The target is a DUF559 domain-containing protein from Erythrobacteraceae.

Target sequence: MADPQTLLWQHLKDTPKGLQFVRDHEAGGFVLPLYCAEAHLAIEVDDDPFKPKNDSERERWQEQHRVDIMQVPPSHVLRNASEVAAAILDIAGRRKERFAKIG

Starting binder sequence: HAFFEINGIPAYAVPGHILLLVTDDKEVMRKVLERMRKDAGILDIMKRFEFDSPYHSFVVPKKDAKAAAKVIKEVLEEEKKKKQ

Co-folded model of the target and the binder:
């Protein structure tokens, strides 16, 4: 049985819709589990919203690189990974177009 | 990809879901999330913490969008009254 992040990755790994995601991107001393640089978007499969992490360095990196984080529930991914991925790809595609216009 | 409103909350559609723009206040986002889970029974809630806009957002299944928007409006109005 694949874990939820690996299951979601199966729908993101082959540059769908021209959106290149990578796994475990190193960013300023922390790791982004799923990341699309052109969309300025990272994805976390996590059901514990707003938990404190070592947040100040992460928030500074996000501000500097203008990256948003989207958190998706593990149970939602397990139940319908393809639909979660479709939503992610639509949002990422909109962001890629937006950032392409501003350089 | 035009924005529309559900119960006064700015929204747009994504596959199978509705994205709802809420607030820049993470504490208010936490209150909304808890109430959506407990009072409306909405469990499939994706969250986007937006750094390049004044709003964080929830992404919920389309069937839950009206209930989610109602909770959001109620909490935002409650928070507004606390400042009076």
């Amino acid at each position: 049985m694949a874990d939820p992040q690996t299951l979601l990755w199966q729908h993101l790994k082959d540059t769908p819709k021209g959106l290149q995601f990578v796994r475990d991107h190193e960013a300023g001393g922390f790791v982004l589990p799923l990341y699309c640089a052109e969309a300025h978007l990272a994805i976390e499969v996590d059901d514990d919203p707003f938990k404190p992490k070592n947040d100040s360095e992460r928030e500074r990196w996000q501000e500097q690189h203008r990256v948003d984080i989207m958190q998706v529930p593990p149970s939602h991914v397990l139940r319908n990974a393809s639909e979660v991925a479709a939503a992610i790809l639509d949002i990422a595609g909109r962001r890629k177009e937006r950032f392409a216009k501003i350089g | 990809h035009a924005f529309f409103e559900i119960n006064g909350i700015p929204a747009y559609a994504v596959p199978g879901h509705i994205l709802l723009l809420v607030t820049d206040d993470k504490e208010v986002m936490r209150k909304v999330l808890e109430r959506m889970r407990k009072d409306a029974g909405i469990l499939d809630i994706m969250k986007r913490f937006e750094f390049d806009s004044p709003y964080h957002s929830f992404v919920v299944p389309k069937k839950d969008a009206k209930a989610a928007a109602k909770v959001i409006k109620e909490v935002l109005e409650e928070e507004k009254k606390k400042k009076q």

Every structure and binding outcome described here comes from prediction, and none has been measured.

## Candidate 1: Phe51Lys

Once Phe51Lys is made, the binder is predicted to grip the target about as tightly as the starting design does. In a binder loop, Phe51 rests against the target's Gln62 and Glu63. Lysine gives up that packing but keeps the backbone hydrogen bond to target Asp68, suggesting the ring is dispensable. The starting design remains the template, the best design so far, on which each candidate is built.

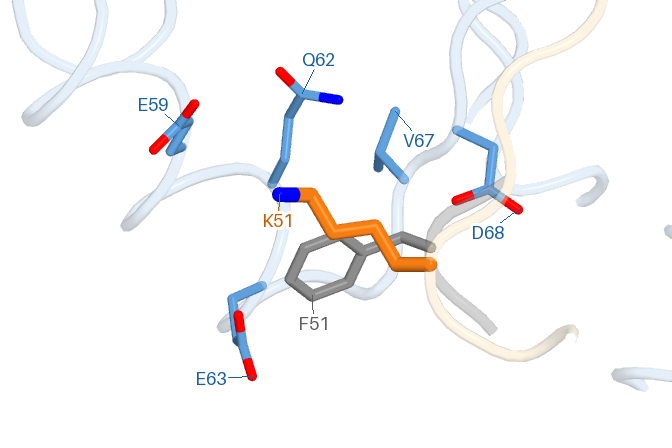
Phe51Lys near target Gln62, Glu63 and Asp68, with the old side chain gray, the new one orange and target residues blue. In every panel, a dashed line is a polar contact in that particular model; only those that persist from model to model count as bonds in the text.

## Candidate 2: His17Arg + Arg48Gly

In this model, His17Arg + Arg48Gly leaves the binder far worse at binding, with no reliable placement on the target. In the template, His17 on strand 3 touches target His76, Glu83 and Ala87, while Arg48 on strand 4 meets target Ile91. Arginine may fit poorly where a compact ring sat, and glycine removes a side chain and tends to loosen strands. Either could be responsible.

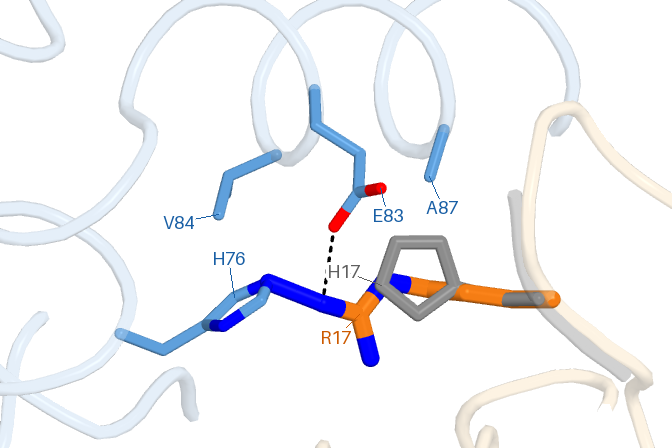
His17Arg beside target His76, Glu83, Val84 and Ala87.

## Candidate 3: Phe49Glu + Asp52Leu

According to the prediction, Phe49Glu + Asp52Leu severely compromises binding. The template's Phe49, on strand 4, lies against target Phe50 and Gln71 and pairs its backbone with target Ile69, whereas the binder's loop residue Asp52 has no steady partner. The candidate's pose is uncertain, but putting a charge into an aromatic contact is a plausible cost.

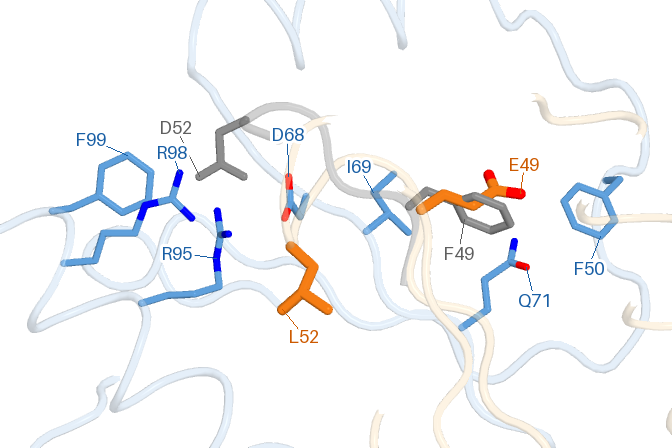
Phe49Glu + Asp52Leu laid onto the template's pose, near target Phe50, Ile69, Gln71 and Arg98.

## Candidate 4: Val14Arg

Under Val14Arg, predicted affinity drops steeply, and no convincing complex forms. Val14, on binder strand 2, sits against target Asp90. That acid might seem to invite an arginine, but the result suggests that the space suits a short side chain and cannot take a long, charged one.

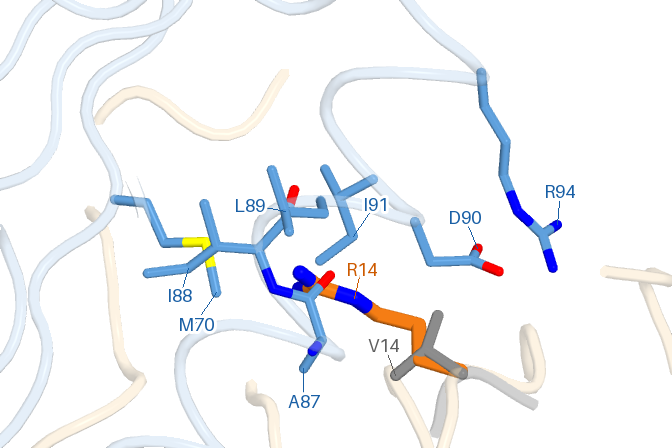
Val14Arg laid onto the template's pose, among target Ala87, Asp90, Ile91 and Arg94.

## Candidate 5: Ala13Leu + Phe49Glu

Ala13Leu + Phe49Glu modifies the binder, and its computed affinity falls sharply. Ala13, on strand 2, hydrogen-bonds through its backbone to target Arg94, and without a dependable pose leucine's effect is unknown. Both candidates carrying Glu49 fare badly, which casts suspicion on losing the ring beside target Phe50, although neither tests that mutation alone.

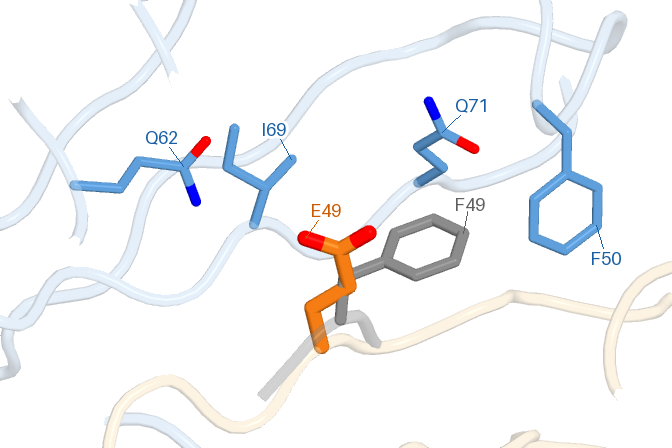
Phe49Glu laid onto the template's pose, near target Phe50, Ile69 and Gln71.

## Candidate 6: Leu33Phe + Phe51Lys

With Leu33Phe + Phe51Lys made, the binder is expected to grip more tightly than the template. On helix 1, Phe33 meets target Pro49 and Phe50, as leucine did, while Lys51 again keeps only its backbone bond. Binder Lys47 now reaches target Phe50, and binder Glu50 forms a salt bridge with target Arg95.

Because Phe51Lys alone is neutral, Leu33Phe is the likelier source of the gain, perhaps by offering a broader face to the target's proline and phenylalanine rings. This candidate becomes the template.

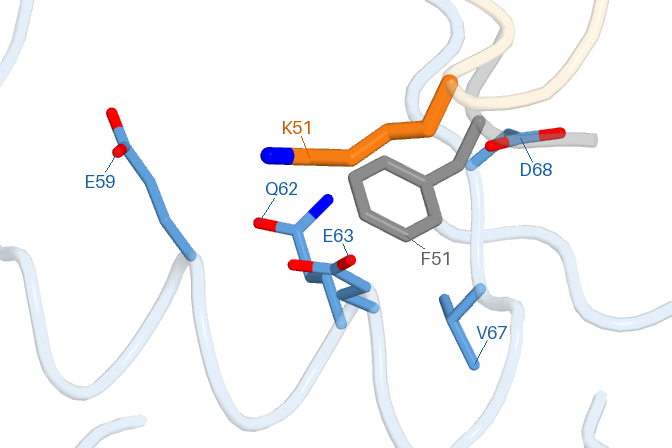
Phe51Lys beside target Gln62, Glu63 and Asp68.

## Candidate 7: His17Tyr + Lys51Phe

As modelled, His17Tyr + Lys51Phe leaves the binder worse at binding. Tyr17 keeps histidine's contacts with target His76 and Glu83, adds Ala87 and hydrogen-bonds to His76. Phe51 regains target Gln62 and Glu63, but binder Glu50 loses its bridge to target Arg95. The contacts mostly grow, so they do not readily explain the decline.

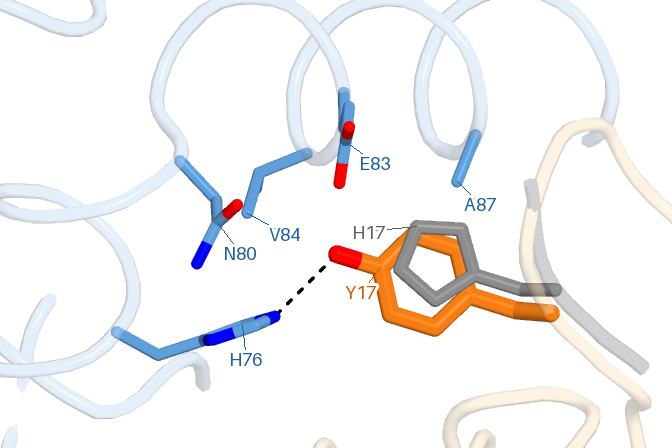
His17Tyr beside target His76, Glu83 and Ala87.

## Candidate 8: Leu43His

In the prediction, Leu43His appears neutral. Both side chains only graze target Pro73 from a binder loop, so their chemistry probably matters little to the interface. The template keeps Leu43.

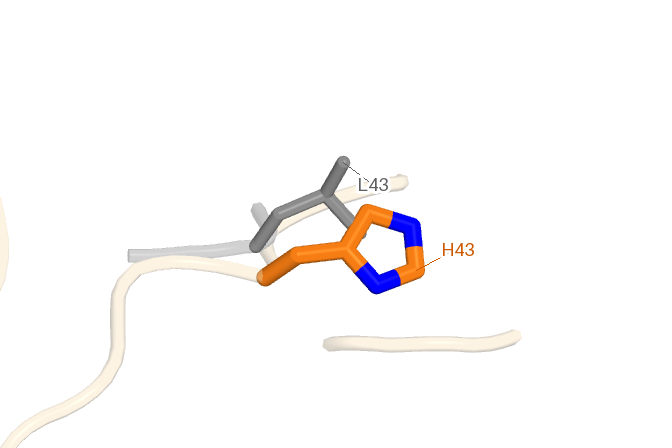
Leu43His, with no target residue near enough to draw.

## Candidate 9: His17Asn + Arg30Asn

Under His17Asn + Arg30Asn, modelled affinity moves far downward, and the binder finds no clear docking position. The template's His17 contacts target His76 and Glu83, and its Arg30, on helix 1, lies against target Phe50. Asparagine is smaller than either and may fail to fill these sites, but the two effects cannot be separated.

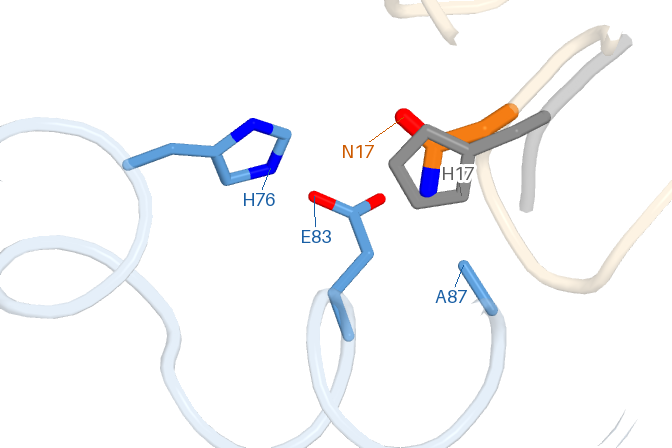
His17Asn near target His76, Glu83 and Ala87.

## Candidate 10: His17Gln + Phe33Leu

The binder takes on His17Gln + Phe33Leu, and its predicted affinity plunges, leaving the pose unresolved. Leu33 withdraws the ring facing target Pro49 and Phe50, while glutamine offers polarity without histidine's flat shape beside target His76. The starting design docks with Leu33, so the change at binder position 17 probably contributes.

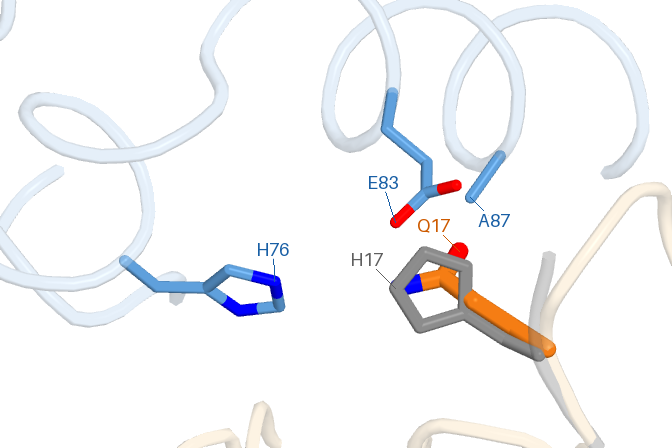
His17Gln laid onto the template's pose, near target His76, Glu83 and Ala87.

## Candidate 11: Met46Leu + Glu50Lys

Once Met46Leu + Glu50Lys is made, the binder is predicted to hold the target far more loosely. Met46, on strand 4, nestles against target Met70, Val72 and His76, where branched leucine may fit less easily. In the following binder loop, Lys50 would relieve the repulsion from target Asp68 but face a like charge in target Arg95, glutamate's salt-bridge partner. With no trustworthy pose, both explanations are tentative.

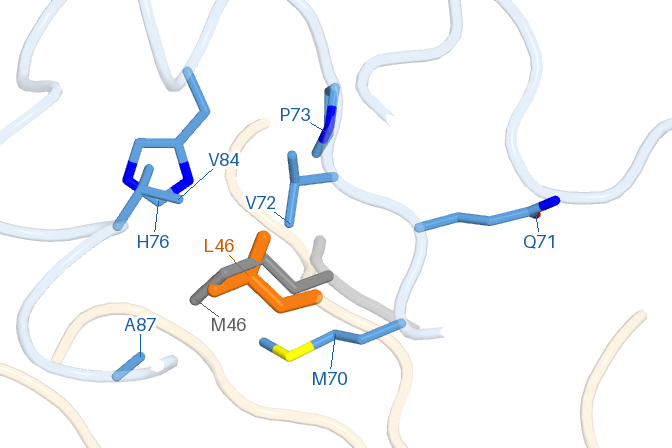
Met46Leu among target Met70, Val72 and His76.

## Candidate 12: Leu19Val + Lys47Phe

In this model, Leu19Val + Lys47Phe makes the binder better at binding. On strand 4, Phe47 keeps lysine's contacts with target Pro49 and Phe50 and the backbone bond to Gln71, though it no longer packs against Gln71. On strand 3, the shorter Val19 nearly loses touch with target Ile91. Binder Arg48 gains target Met70 and Ile91, while binder Phe49 parts from target Phe50.

A ring may suit that nonpolar target loop, but neither mutation is tested alone. Both enter the template.

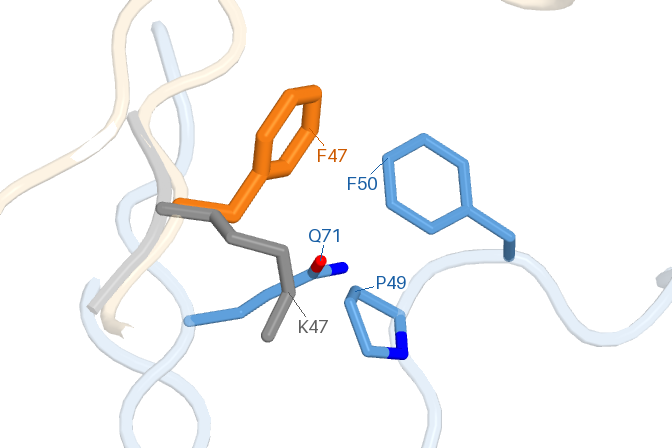
Lys47Phe beside target Pro49, Phe50 and Gln71.

## Candidate 13: Arg48Tyr

By the calculation, Arg48Tyr appears to boost binding. On strand 4, arginine lies against target Met70 and Ile91 but brings its positive charge close to target Arg95. Tyrosine keeps the nonpolar contacts and also leans on Arg95 and hydrogen-bonds to it, so relief of repulsion is a likely benefit. Binder Glu50 switches its salt bridge from target Arg95 to Arg98, binder Phe49 regains target Phe50, and binder Met46 leaves target Met70. Tyr48 is carried forward.

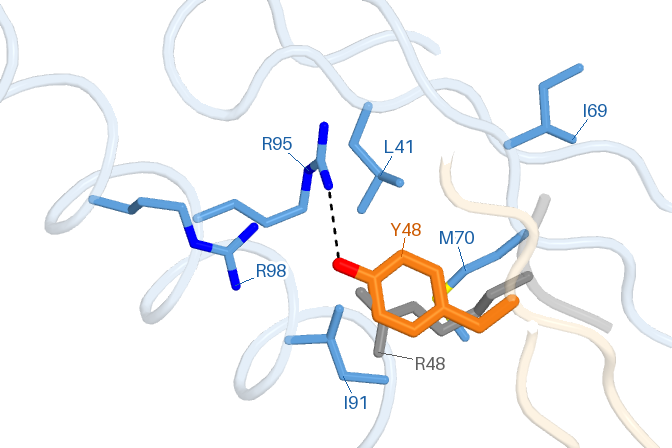
Arg48Tyr among target Met70, Ile91, Arg95 and Arg98.

## Candidate 14: His1Glu + Met29Tyr

Under His1Glu + Met29Tyr, predicted affinity moves downward. At the binder's N-terminus, Glu1 trades packing against target Arg94 for a salt bridge, and Tyr29 on helix 1 touches target Phe50 as methionine did. Other salt bridges appear, but binder Tyr48 loses its hold on target Arg95, and binder Phe49 loses its backbone bond to target Ile69. The new charge pairs may not repay those losses.

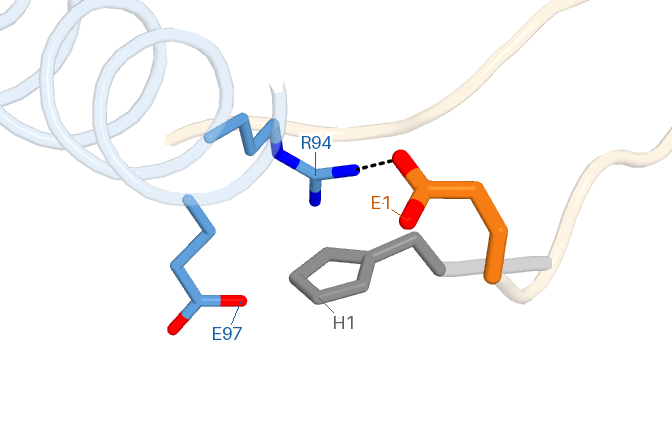
His1Glu near target Arg94 and Glu97.

## Candidate 15: Glu50Phe

Glu50Phe alters the binder, and its computed affinity falls. The new ring rests against target Arg95 and Arg98, but glutamate's salt bridge to Arg98 is gone. An acid seems more useful beside these arginines than extra packing, even with the target's negative Asp68 nearby.

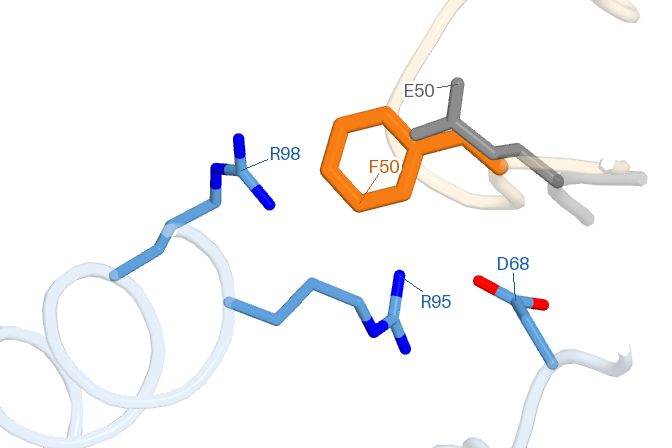
Glu50Phe beside target Asp68, Arg95 and Arg98.

## Candidate 16: Asp44Gln + Met46Arg

After Asp44Gln + Met46Arg, the binder is expected to grip far more loosely, and it has no settled pose. The template's loop residue Asp44 touches target His76 and forms a salt bridge with Arg79, which neutral glutamine cannot reproduce. Arg46 would bring bulk and charge to where methionine meets target Val72 and His76. Either change could be costly.

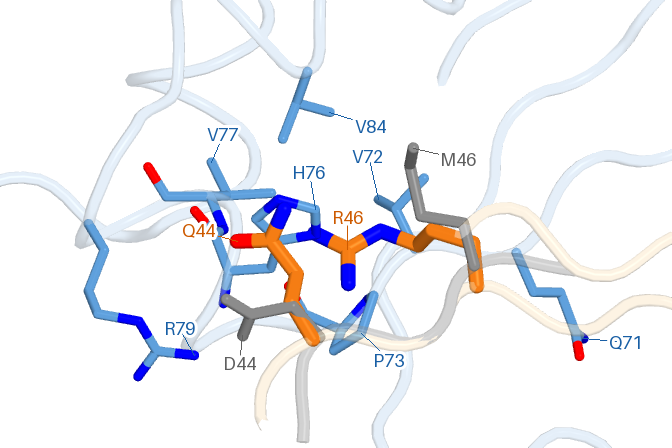
Asp44Gln + Met46Arg laid onto the template's pose, near target Val72, His76 and Arg79.

## Candidate 17: Leu43Ile + Tyr48Arg

As modelled, Leu43Ile + Tyr48Arg leaves the binder worse at binding. Ile43, like leucine, only brushes the target around Pro73 and Arg79. Arg48 restores the like-charge pairing with target Arg95 in place of tyrosine's hydrogen bond, and binder Glu50 loses its bridge to target Arg98. This mirrors candidate 13, pointing to the reversal as the probable cause.

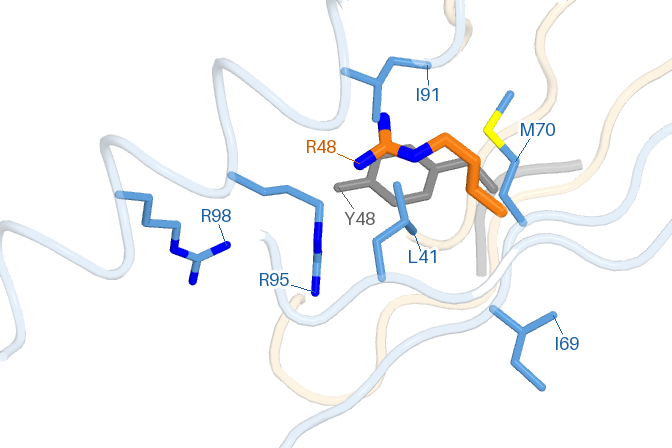
Tyr48Arg among target Met70, Ile91, Arg95 and Arg98.

## Candidate 18: Met29Phe + Phe47Asp

According to the prediction, Met29Phe + Phe47Asp is neutral. Phe29 keeps methionine's contact with target Phe50. Asp47 gives up target Pro49 and Phe50 but retains the backbone bond to Gln71. Elsewhere, binder Tyr48 and His17 lose target Arg95 and His76 respectively, while binder Val19, Met46 and Glu50 gain contacts. These shifts may cancel, or the backbone at position 47 may matter more than its side chain. The template is unchanged.

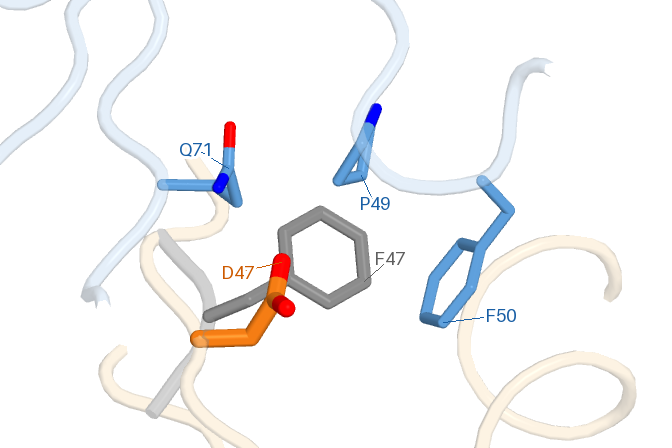
Phe47Asp beside target Pro49, Phe50 and Gln71.

## Candidate 19: Glu50Pro

Under Glu50Pro, modelled affinity declines. Proline makes only glancing contact with target Asp68 and Arg95 and cannot form glutamate's salt bridge to Arg98. It may also constrain the binder's loop, but loss of the negative charge would explain both this result and Glu50Phe.

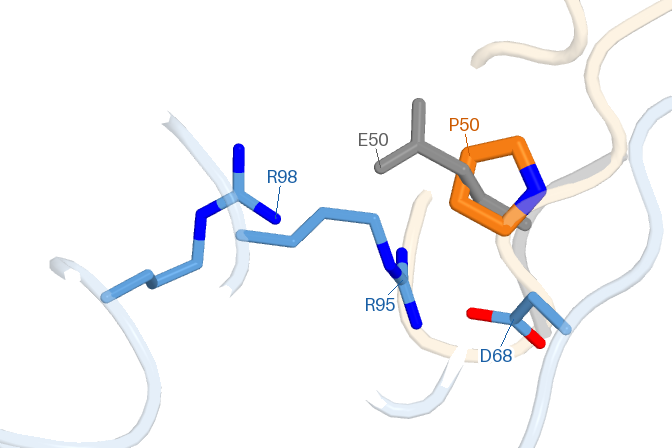
Glu50Pro near target Asp68, Arg95 and Arg98.

## The best design

Candidate 13 is the best overall, carrying Leu19Val + Leu33Phe + Lys47Phe + Arg48Tyr + Phe51Lys. It is predicted to bind far better than the starting design, through a confidently modelled interface.

Final binder sequence: HAFFEINGIPAYAVPGHIVLLVTDDKEVMRKVFERMRKDAGILDIMFYFEKDSPYHSFVVPKKDAKAAAKVIKEVLEEEKKKKQ

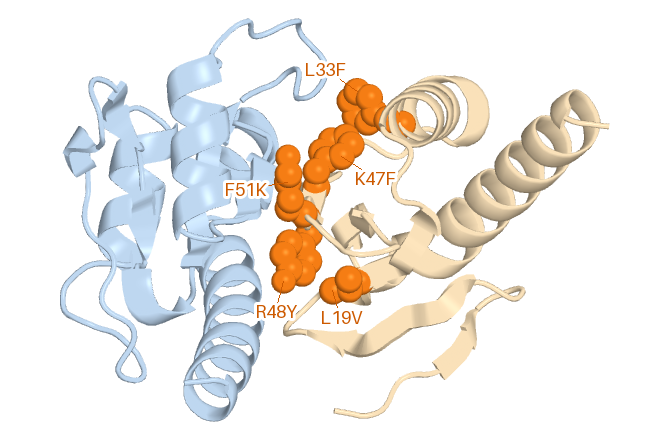
The whole final complex, with the target pale blue, the binder pale orange and side chains that differ from the start as orange spheres.

## What this target wants

The predictions favor a binder whose strand 4 pairs with the target's backbone at Ile69 and Gln71, with aromatic side chains gathered around target Pro49 and Phe50. Binder Phe33, Phe47 and Phe49 supply these, though the ring at 47 appears replaceable in at least one combination. At binder position 48, tyrosine is preferred to arginine, covering target Met70 and Ile91 without repelling Arg95. Position 50 does best with an acid within reach of target Arg95 or Arg98.

The predictions also favor keeping the binder's compact Val14 against target Asp90. On evidence from paired mutations only, they support binder His17 beside target His76 and Glu83, Asp44 opposite target Arg79, and a flexible, nonpolar Met46 against target Val72. Binder positions 43 and 51 tolerate the single changes tried.

The changes to avoid are arginine at binder positions 14 and 48, loss of the acid at 50 and, less certainly, a charge at 46 or 49 or replacement of His17. Added contacts alone do not reliably improve predicted binding, so each new side chain is best judged by how its shape and charge suit its neighbors.